Mutating a minibinder against an AIM24 family protein

The target was an AIM24 family protein, or possibly one domain of it. Its binding site combined hydrophobic side chains on β-strands with neighbouring helices and loops.

Target sequence: MRSDLFAQANLEKQTDERFVVQNPQMLRVSLGEDVLAVKGAMVAYQGGVTFHHESAGSVGRLLKKAVSGDDVPLMRVSGQGEVFFADTAGFVFLVHLDGDALSVSGQNLLAFDASLRWDIKRLKGANMMAGGLFNMELSGTGTVALHAVGQPVVLDCAQQPTHVDVNAAVAWSAALQPQVVNSMNMKSMLRGGSGEAFQYRYHGAGFVVVQPSEWASGASGSSGGSSGGGGGIIGDLFG

Starting binder, 67 residues in three helices and their loops: SDNEPPTQAEKLVLLGIIRAMFKAAKDKKFDATEAKILKHIKGTDNKKYKDMLKSRLEYLRAKRAAQ

The two are predicted to dock like this:
């Protein structure tokens, strides 16, 4: 049997790192310590790996619906072996925390070390309609794996105010504390919409990771247009 | 009603709602997501958690109106 696919670049990487970008669209994690991963992100595993819905322990009994699995977005991944994660072939990247913190848009989360602390934080908004935006904040020492729709760019927010559409913001320095603003752009005005687009406004020491939000990973259907079928063909098949 | 921070179980529900709302905007499944938020609002007496859920509901309704 012969294939160009068997080239070294397509084989499992040889490394001691627990979190490895196996290729730009695939994460590999070597277990030992537990990992929390978004539900449905596992694409393959090797060895003795177990998956459980993440629960709150003692309070979980009073919140009995959290154990149903329908409302639980995280799986605890345990055991010995390797696990491969992906989300719609999105661009995978790692952030290593060393006693610091990262803010993450919840839809861009892939997996993280279960030893990290995490919280849901309310963002400051300029008006009441924008006050419903929240992000996930991760802190401590460990690795966070993220995915983006397309190849992202990292913007430095120190030199000048940086405005990012809320759907394009992937992750940012936890210290930045962006403001939610209503953006009136020419495209929205021409379509007859008003107050439809929200942006994060960043200014200060730190960075924001921005994805090309109109870039569908294959056919994720990034268009929120009419009939719900305007996105990529594959998006509709999975919808 | 208490001003306690959300429990870990409540934070898991919030994360699930955040992720579900992103898909609802793409797939135009706002009714199911709204019903889920309203159910969790009714199921808690924690003031801070309820206020976070209400804020998400207002955001969902704004996103629907913009479609």
């Amino acid at each position: 049997m012969r294939s160009d696919l068997f080239a070294q670049a397509n084989l499992e990487k040889q490394t001691d790192e627990r979190f490895v970008v196996q290729n730009p669209q695939m994460l590999r994690v070597s277990l030992g310590e537990d990992v929390l991963a978004v539900k449905g992100a596992m694409v393959a595993y090797q060895g003795g790996v177990t998956f459980h819905h993440e629960s709150a322990g003692s309070v979980g009994r009073l919140l009995k619906k959290a154990v149903s699995g329908d409302d639980v977005p995280l799986m605890r991944v345990s055991g010995q072996g390797e696990v491969f994660f992906a989300d719609t072939a999105g661009f995978v990247f790692l952030v290593h925390l060393d006693g610091d913190a990262l803010s993450v848009s919840g839809q861009n989360l892939l997996a993280f070390d279960a030893s990290l602390r995490w919280d849901i934080k309310r963002l400051k908004g300029a008006n009441m309609m924008a006050g419903g935006l929240f992000n996930m904040e991760l802190s401590g020492t460990g690795t966070v794996a993220l995915h983006a729709v397309g190849q992202p760019v990292v913007l430095d927010c120190a030199q000048q105010p940086t405005h990012v559409d809320v759907n394009a913001a992937v992750a940012w320095s936890a210290a930045l504390q962006p403001q939610v603003v209503n953006s009136m752009n020419m495209k929205s005005m021409l379509r007859g919409g008003s107050g439809e687009a929200f942006q994060y406004r960043y200014h200060g020491a730190g960075f924001v990771v921005v994805q090309p939000s109109e870039w569908a990973s294959g056919a994720s259907g990034s268009s929120g247009g009419s009939s719900g079928g305007g996105g990529g063909i594959i998006g509709d098949l999975f919808g | 009603s208490d001003n306690e921070p959300p429990t870990q179980a409540e934070k898991l529900v919030l994360l699930g709602i955040i992720r579900a709302m992103f898909k609802a905007a793409k797939d135009k499944k706002f009714d199911a997501t709204e019903a889920k938020i309203l159910k969790h609002i009714k199921g808690t007496d924690n003031k801070k958690y309820k206020d976070m859920l209400k804020s998400r509901l207002e955001y969902l309704r704004a996103k629907r109106a913009a479609q």

All structures and binding effects described here were computed, and none is an experimental finding. Each candidate was built on the best design so far and carried several mutations, so explanations involving single residues are inferences.

Candidate 1 combined Q8M and L14W in binder helix 1, where Q8 lay against target W118 and L14 against target I120. Of the two, starting design and variant, the starting design was predicted to bind far better. M8 added target A56 and W14 added target F134, but the binder shifted and its L15 lost target I120. The bulky tryptophan may have disturbed its neighbour's packing.

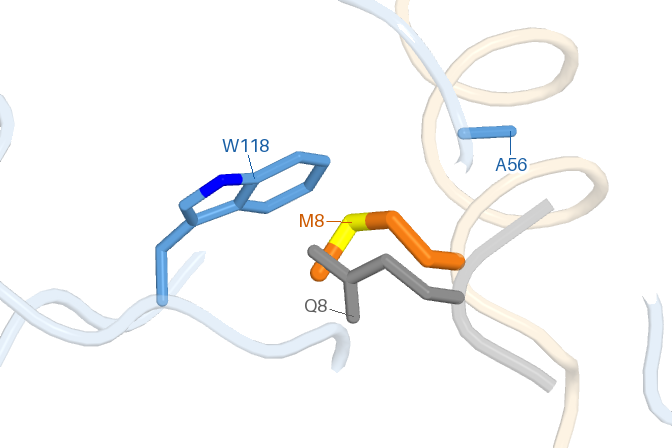
Q8M beside target A56 and W118, with the old side chain gray, the new one orange and target residues blue. Throughout, dashed lines are the polar contacts of just the one model drawn; some don't hold up in repeat predictions, and the text doesn't count them.

Candidate 2 carried K36L and H40K in helix 2 and R56M in helix 3. K36 had grazed target D70 and D71, H40 had hydrogen-bonded to D71, and R56 had bonded to the target G132 backbone while touching F134. Predicted recognition of the target was far better, and this became the best design so far. The binder shifted, with L36 grazing D71, K40 making no lasting contact and M56 keeping only F134. Methionine may suit that aromatic surface better than charged arginine, but the contacts did not explain so large a gain.

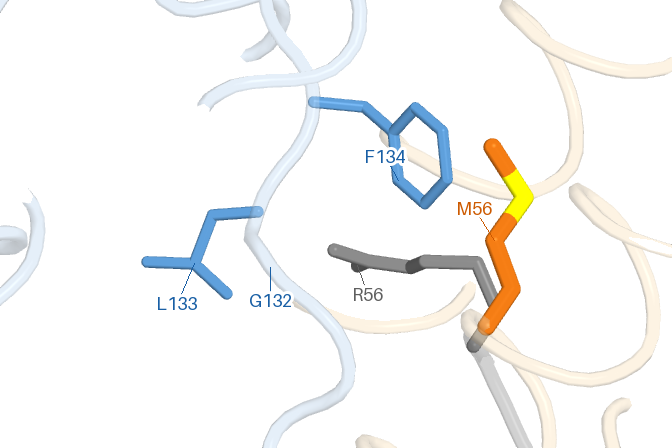
R56M beside target G132, L133 and F134.

Candidate 3 introduced L15W, Y59L and Q67Y. L15 had nestled among target P73, L74, W118, I120 and M136, Y59 had touched target L133, and Q67 had no stable partner. Against the best design so far, the variant lost on predicted affinity. W15 exchanged W118 for target G106 and L109, L59 added target F134, and Y67 stayed free. Tryptophan was probably too large to sit as leucine had.

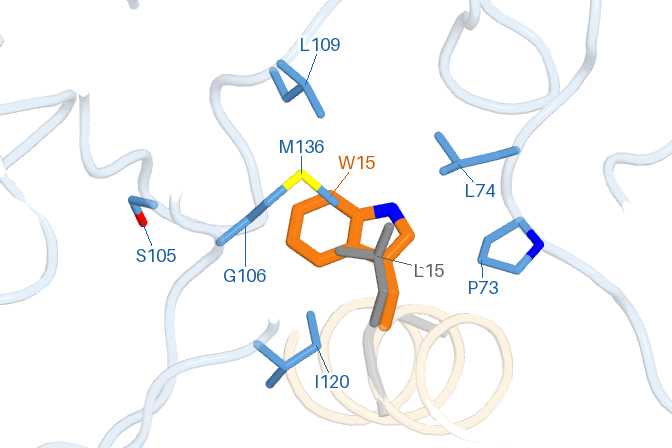
L15W among target P73, L74, G106, L109, I120 and M136.

Candidate 4 made A9W, K28Y and Y59M. A9 had brushed target A56, K28 lay in an unengaged loop, and Y59 rested on target L133. The variant was modelled as a roughly equivalent binder and was not kept. W9 reached target V72, Y28 found no partner and M59 retained L133, suggesting that this contact did not require a ring.

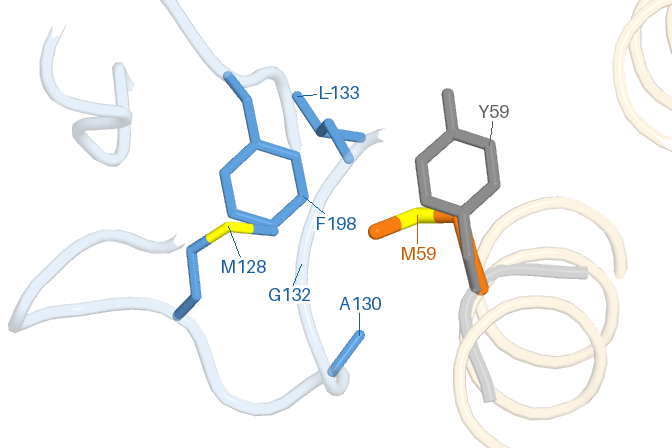
Y59M near target M128, L133 and F198.

Candidate 5 paired A9L with E58I, at positions that only skimmed target A56 and M129, respectively. The mutations left predicted binding about as strong as before and were dropped. Both new side chains remained at the fringe of the interface, where extra hydrophobic surface presumably earned little.

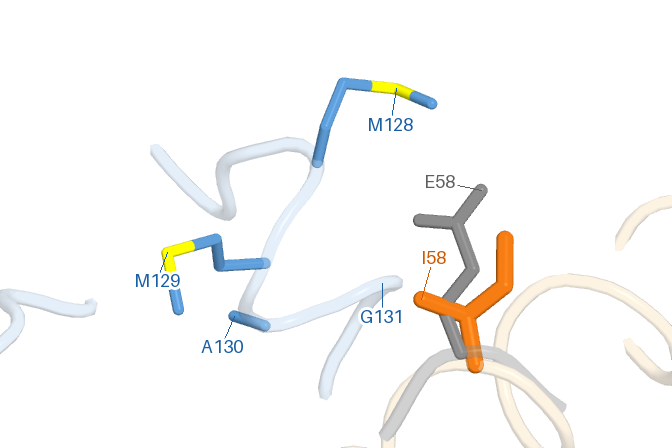
E58I near target M128, M129, A130 and G131.

Candidate 6 combined L15M, in the hydrophobic pocket, with S55L, whose serine had hydrogen-bonded to target R122 and touched G131 and F134. Of the two, the best design so far was the better predicted binder. M15 lost target W118 and I120, L55 could not form the hydrogen bond, and binder D51 lost its salt bridge to R122. Poorer pocket filling was a plausible cause.

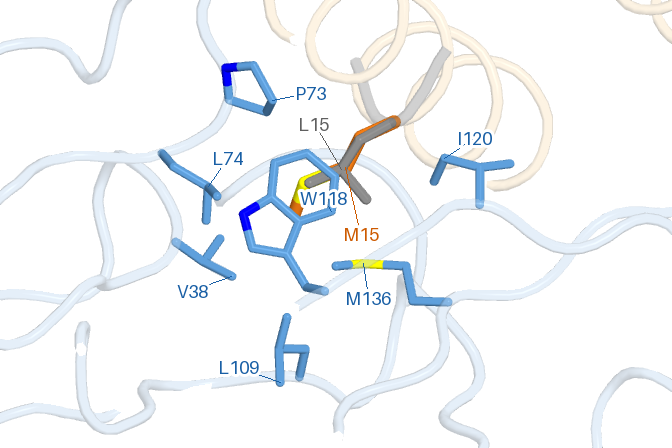
L15M among target P73, L74, W118, I120 and M136.

Candidate 7 joined the pocket mutation L15W to I18V and R19H. I18 had contacted target I120 and F134, while R19 had touched target V38 and bonded to the G106 backbone. Computed recognition was far poorer. W15 lost target L74, V18 moved to target L237 and F238, and H19 gave up the backbone bond. Helix 1 seemed to have lost several anchors at once.

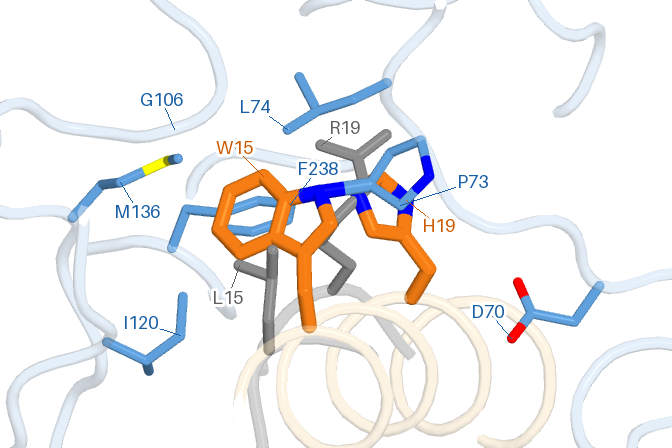
L15W and R19H near target P73, L74, G106, I120 and F238.

Candidate 8 carried A9M, near target A56, and M52L, whose methionine had leaned on target F134. It roughly tied on predicted affinity and was set aside. M9 met target S55, L52 turned to target R122, and binder E58 bonded to the target G131 backbone. These contacts may have offset the loss of binder D51's salt bridge.

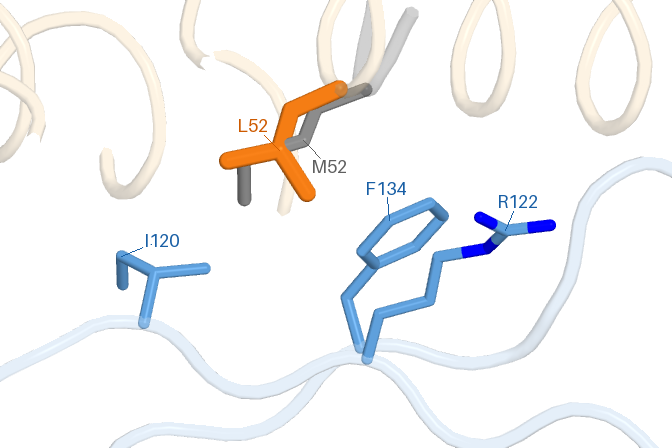
M52L beside target I120, R122 and F134.

Candidate 9 introduced K11R, I18S and K26H. K11 had touched target W118 and formed a salt bridge with D119, I18 had spanned target I120 and F134, and K26 had been unengaged. The variant behaved as a compromised binder in the predictions. R11 preserved lysine's contacts and H26 grazed target W215 and G218, but S18 hardly reached F134. A small polar residue probably left that hydrophobic patch poorly covered.

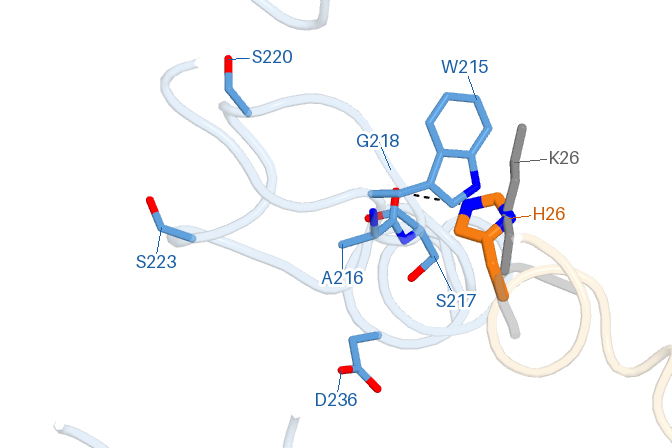
K26H near target W215, A216, S217 and G218.

Candidate 10 made L12E, L14Y and L36K. L12 had contacted target E54, S55, L74 and W118, L14 had covered target I120, and L36 had brushed target D71. Together they were predicted to make the binder far less sticky. E12 retained only W118, Y14 stayed on I120, and K36 had no lasting partner. A carboxylate was likely unwelcome beside hydrophobic L74 and acidic E54.

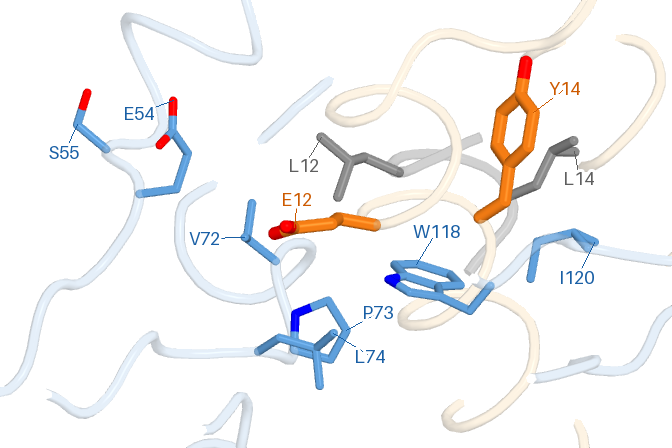
L12E and L14Y near target E54, S55, L74, W118 and I120.

Candidate 11 paired D51T, at the salt bridge to target R122, with Y59Q, at the contact with target L133. Neither the variant nor the best design so far was clearly the better predicted binder, so nothing changed. T51 and Q59 touched the target only lightly, implying that neither original interaction was essential.

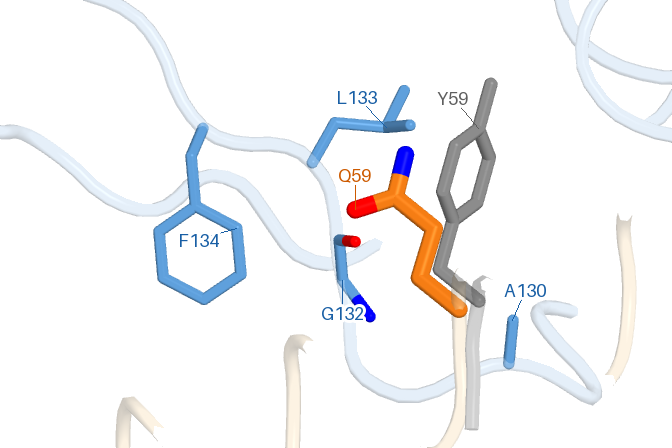
Y59Q beside target A130, G132, L133 and F134.

Candidate 12 combined L14G and F22H, replacing residues that lay on target I120 and Q107, respectively. Modelled recognition was poorer. H22 kept Q107, but G14 scarcely met I120, and binder L15 lost it too. Glycine, which removes packing surface and tends to destabilize helices, was the likelier cause.

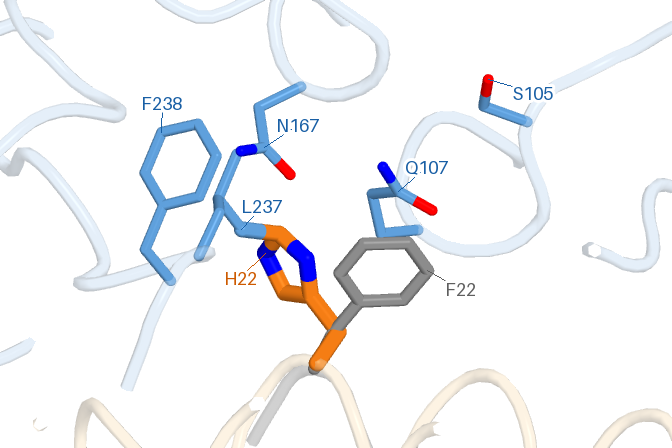
F22H near target S105, Q107 and N167.

Candidate 13 carried L15M in the pocket, K23M at a light contact with target Q107, and D51A at the salt bridge to target R122. It lost to the best design so far on predicted affinity. M23 still grazed Q107, A51 disengaged, and both M15 and binder L14 lost target I120. Flexible methionine again seemed a poor substitute for branched leucine.

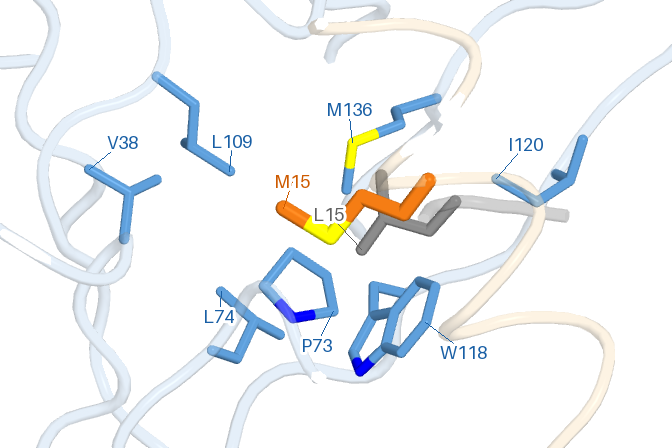
L15M surrounded by target P73, L74, W118, I120 and M136.

Candidate 14 paired F22H with A25Q. F22 had rested on target Q107, and A25 had no stable contact. The variant was predicted to be an improved binder and became the best design so far. H22 kept Q107, added target W215 and hydrogen-bonded to the A216 backbone, while Q25 also settled against W215. Histidine can both pack and hydrogen-bond, but it had not gained these contacts alongside L14G, so it may have needed Q25, an intact L14, or both.

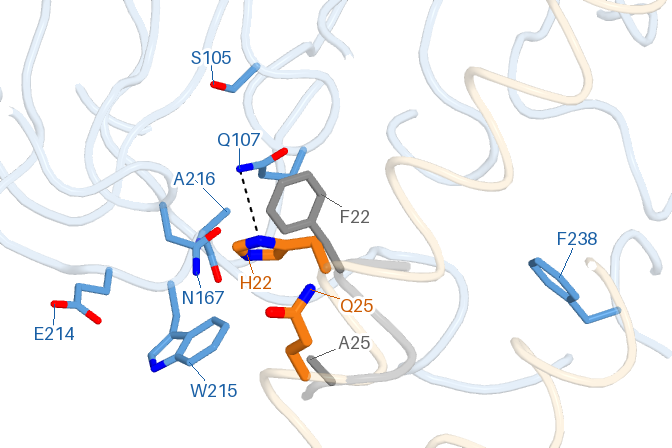
F22H and A25Q near target Q107, N167, W215 and A216.

Candidate 15 introduced K11N, L36K and S55A. K11 had paired with target D119, L36 was now unengaged, and S55 had bonded to target R122. Expected binding was little changed, and the mutations were not kept. N11 hydrogen-bonded to D119, K36 formed a salt bridge with target D71, and A55 lay against target R122, G131 and F134. Gains and losses apparently balanced.

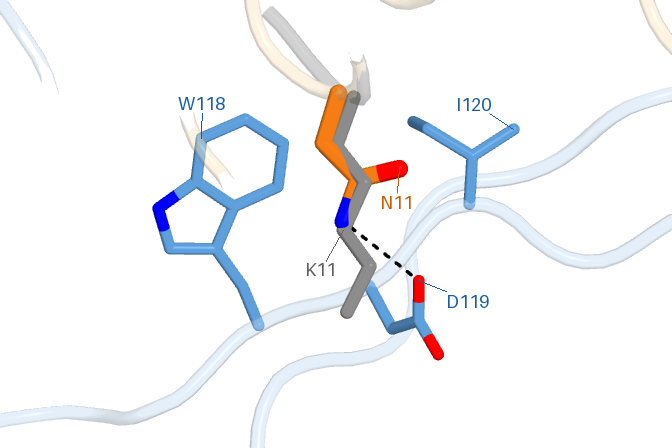
K11N beside target W118, D119 and I120.

Candidate 16 made H22L and K40Y. H22 had engaged target Q107, W215 and A216, and K40 by now formed a salt bridge with target D71. Of the two, the best design so far was predicted to bind better. L22 kept only Q107, while Y40 hydrogen-bonded to D71 and the target S68 backbone. Releasing the target's W215 loop probably outweighed these new bonds.

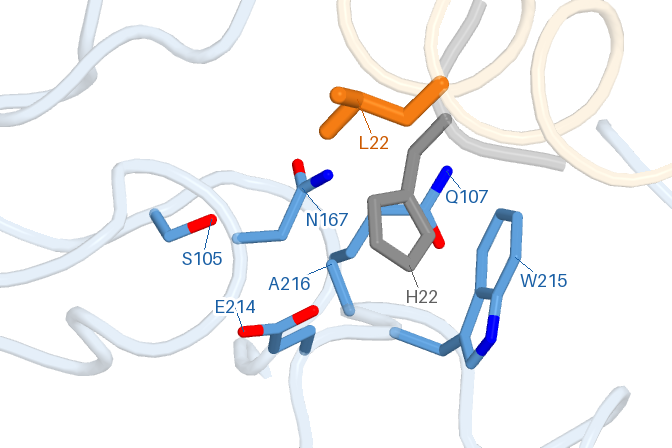
H22L near target Q107, W215 and A216.

Candidate 17 combined I18L, Q25E and K40F. I18 had touched target I120 and F134, Q25 target W215, and K40 target D71. Predicted recognition was essentially intact, and the variant was not adopted. L18 kept both partners, E25 hydrogen-bonded to target N167, and F40 moved to target V59, L62 and L63. Leucine seemed an adequate replacement, while the other positions traded contacts.

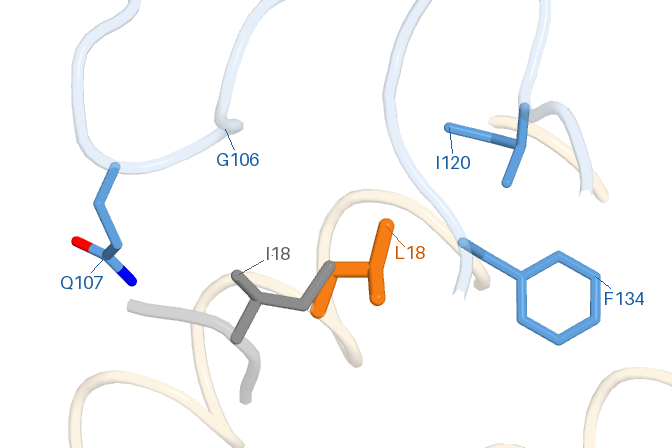
I18L beside target G106, Q107, I120 and F134.

The best design overall was candidate 14, which carried F22H, A25Q, K36L, H40K and R56M. It was predicted to bind far better than the start, with a confidently modelled interface.

Final sequence: SDNEPPTQAEKLVLLGIIRAMHKAQKDKKFDATEALILKKIKGTDNKKYKDMLKSMLEYLRAKRAAQ

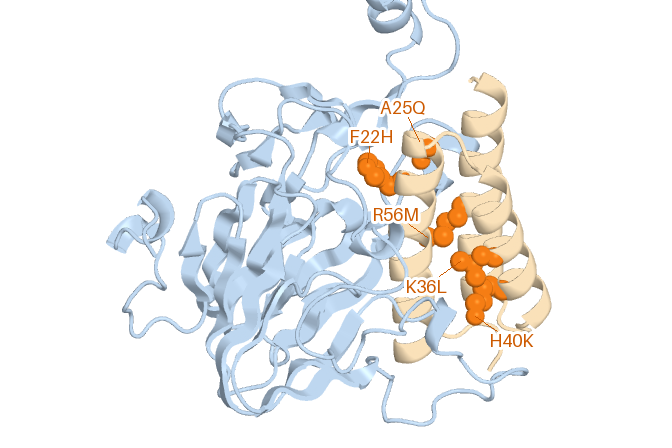
The final complex, with the target pale blue, the binder pale orange and the mutated side chains as orange spheres.

The predictions favored a binder anchored by helix 1, with leucines at 12, 14 and 15 and isoleucine or leucine at 18 covering target L74, W118, I120, F134 and M136. Around this core they favored a polar partner for target D119 at position 11, arginine at 19 to reach the target backbone, and histidine at 22 with glutamine at 25 against the target's W215 loop. Methionine at 56, on target F134, belonged to the most beneficial set of mutations, while binder positions 9, 51 and 59 tolerated change. The mutations to avoid, though each was tested only in combination, were an acid at 12, aromatics or glycine at 14, tryptophan or methionine at 15, smaller side chains at 18, histidine at 19 and leucine at 22.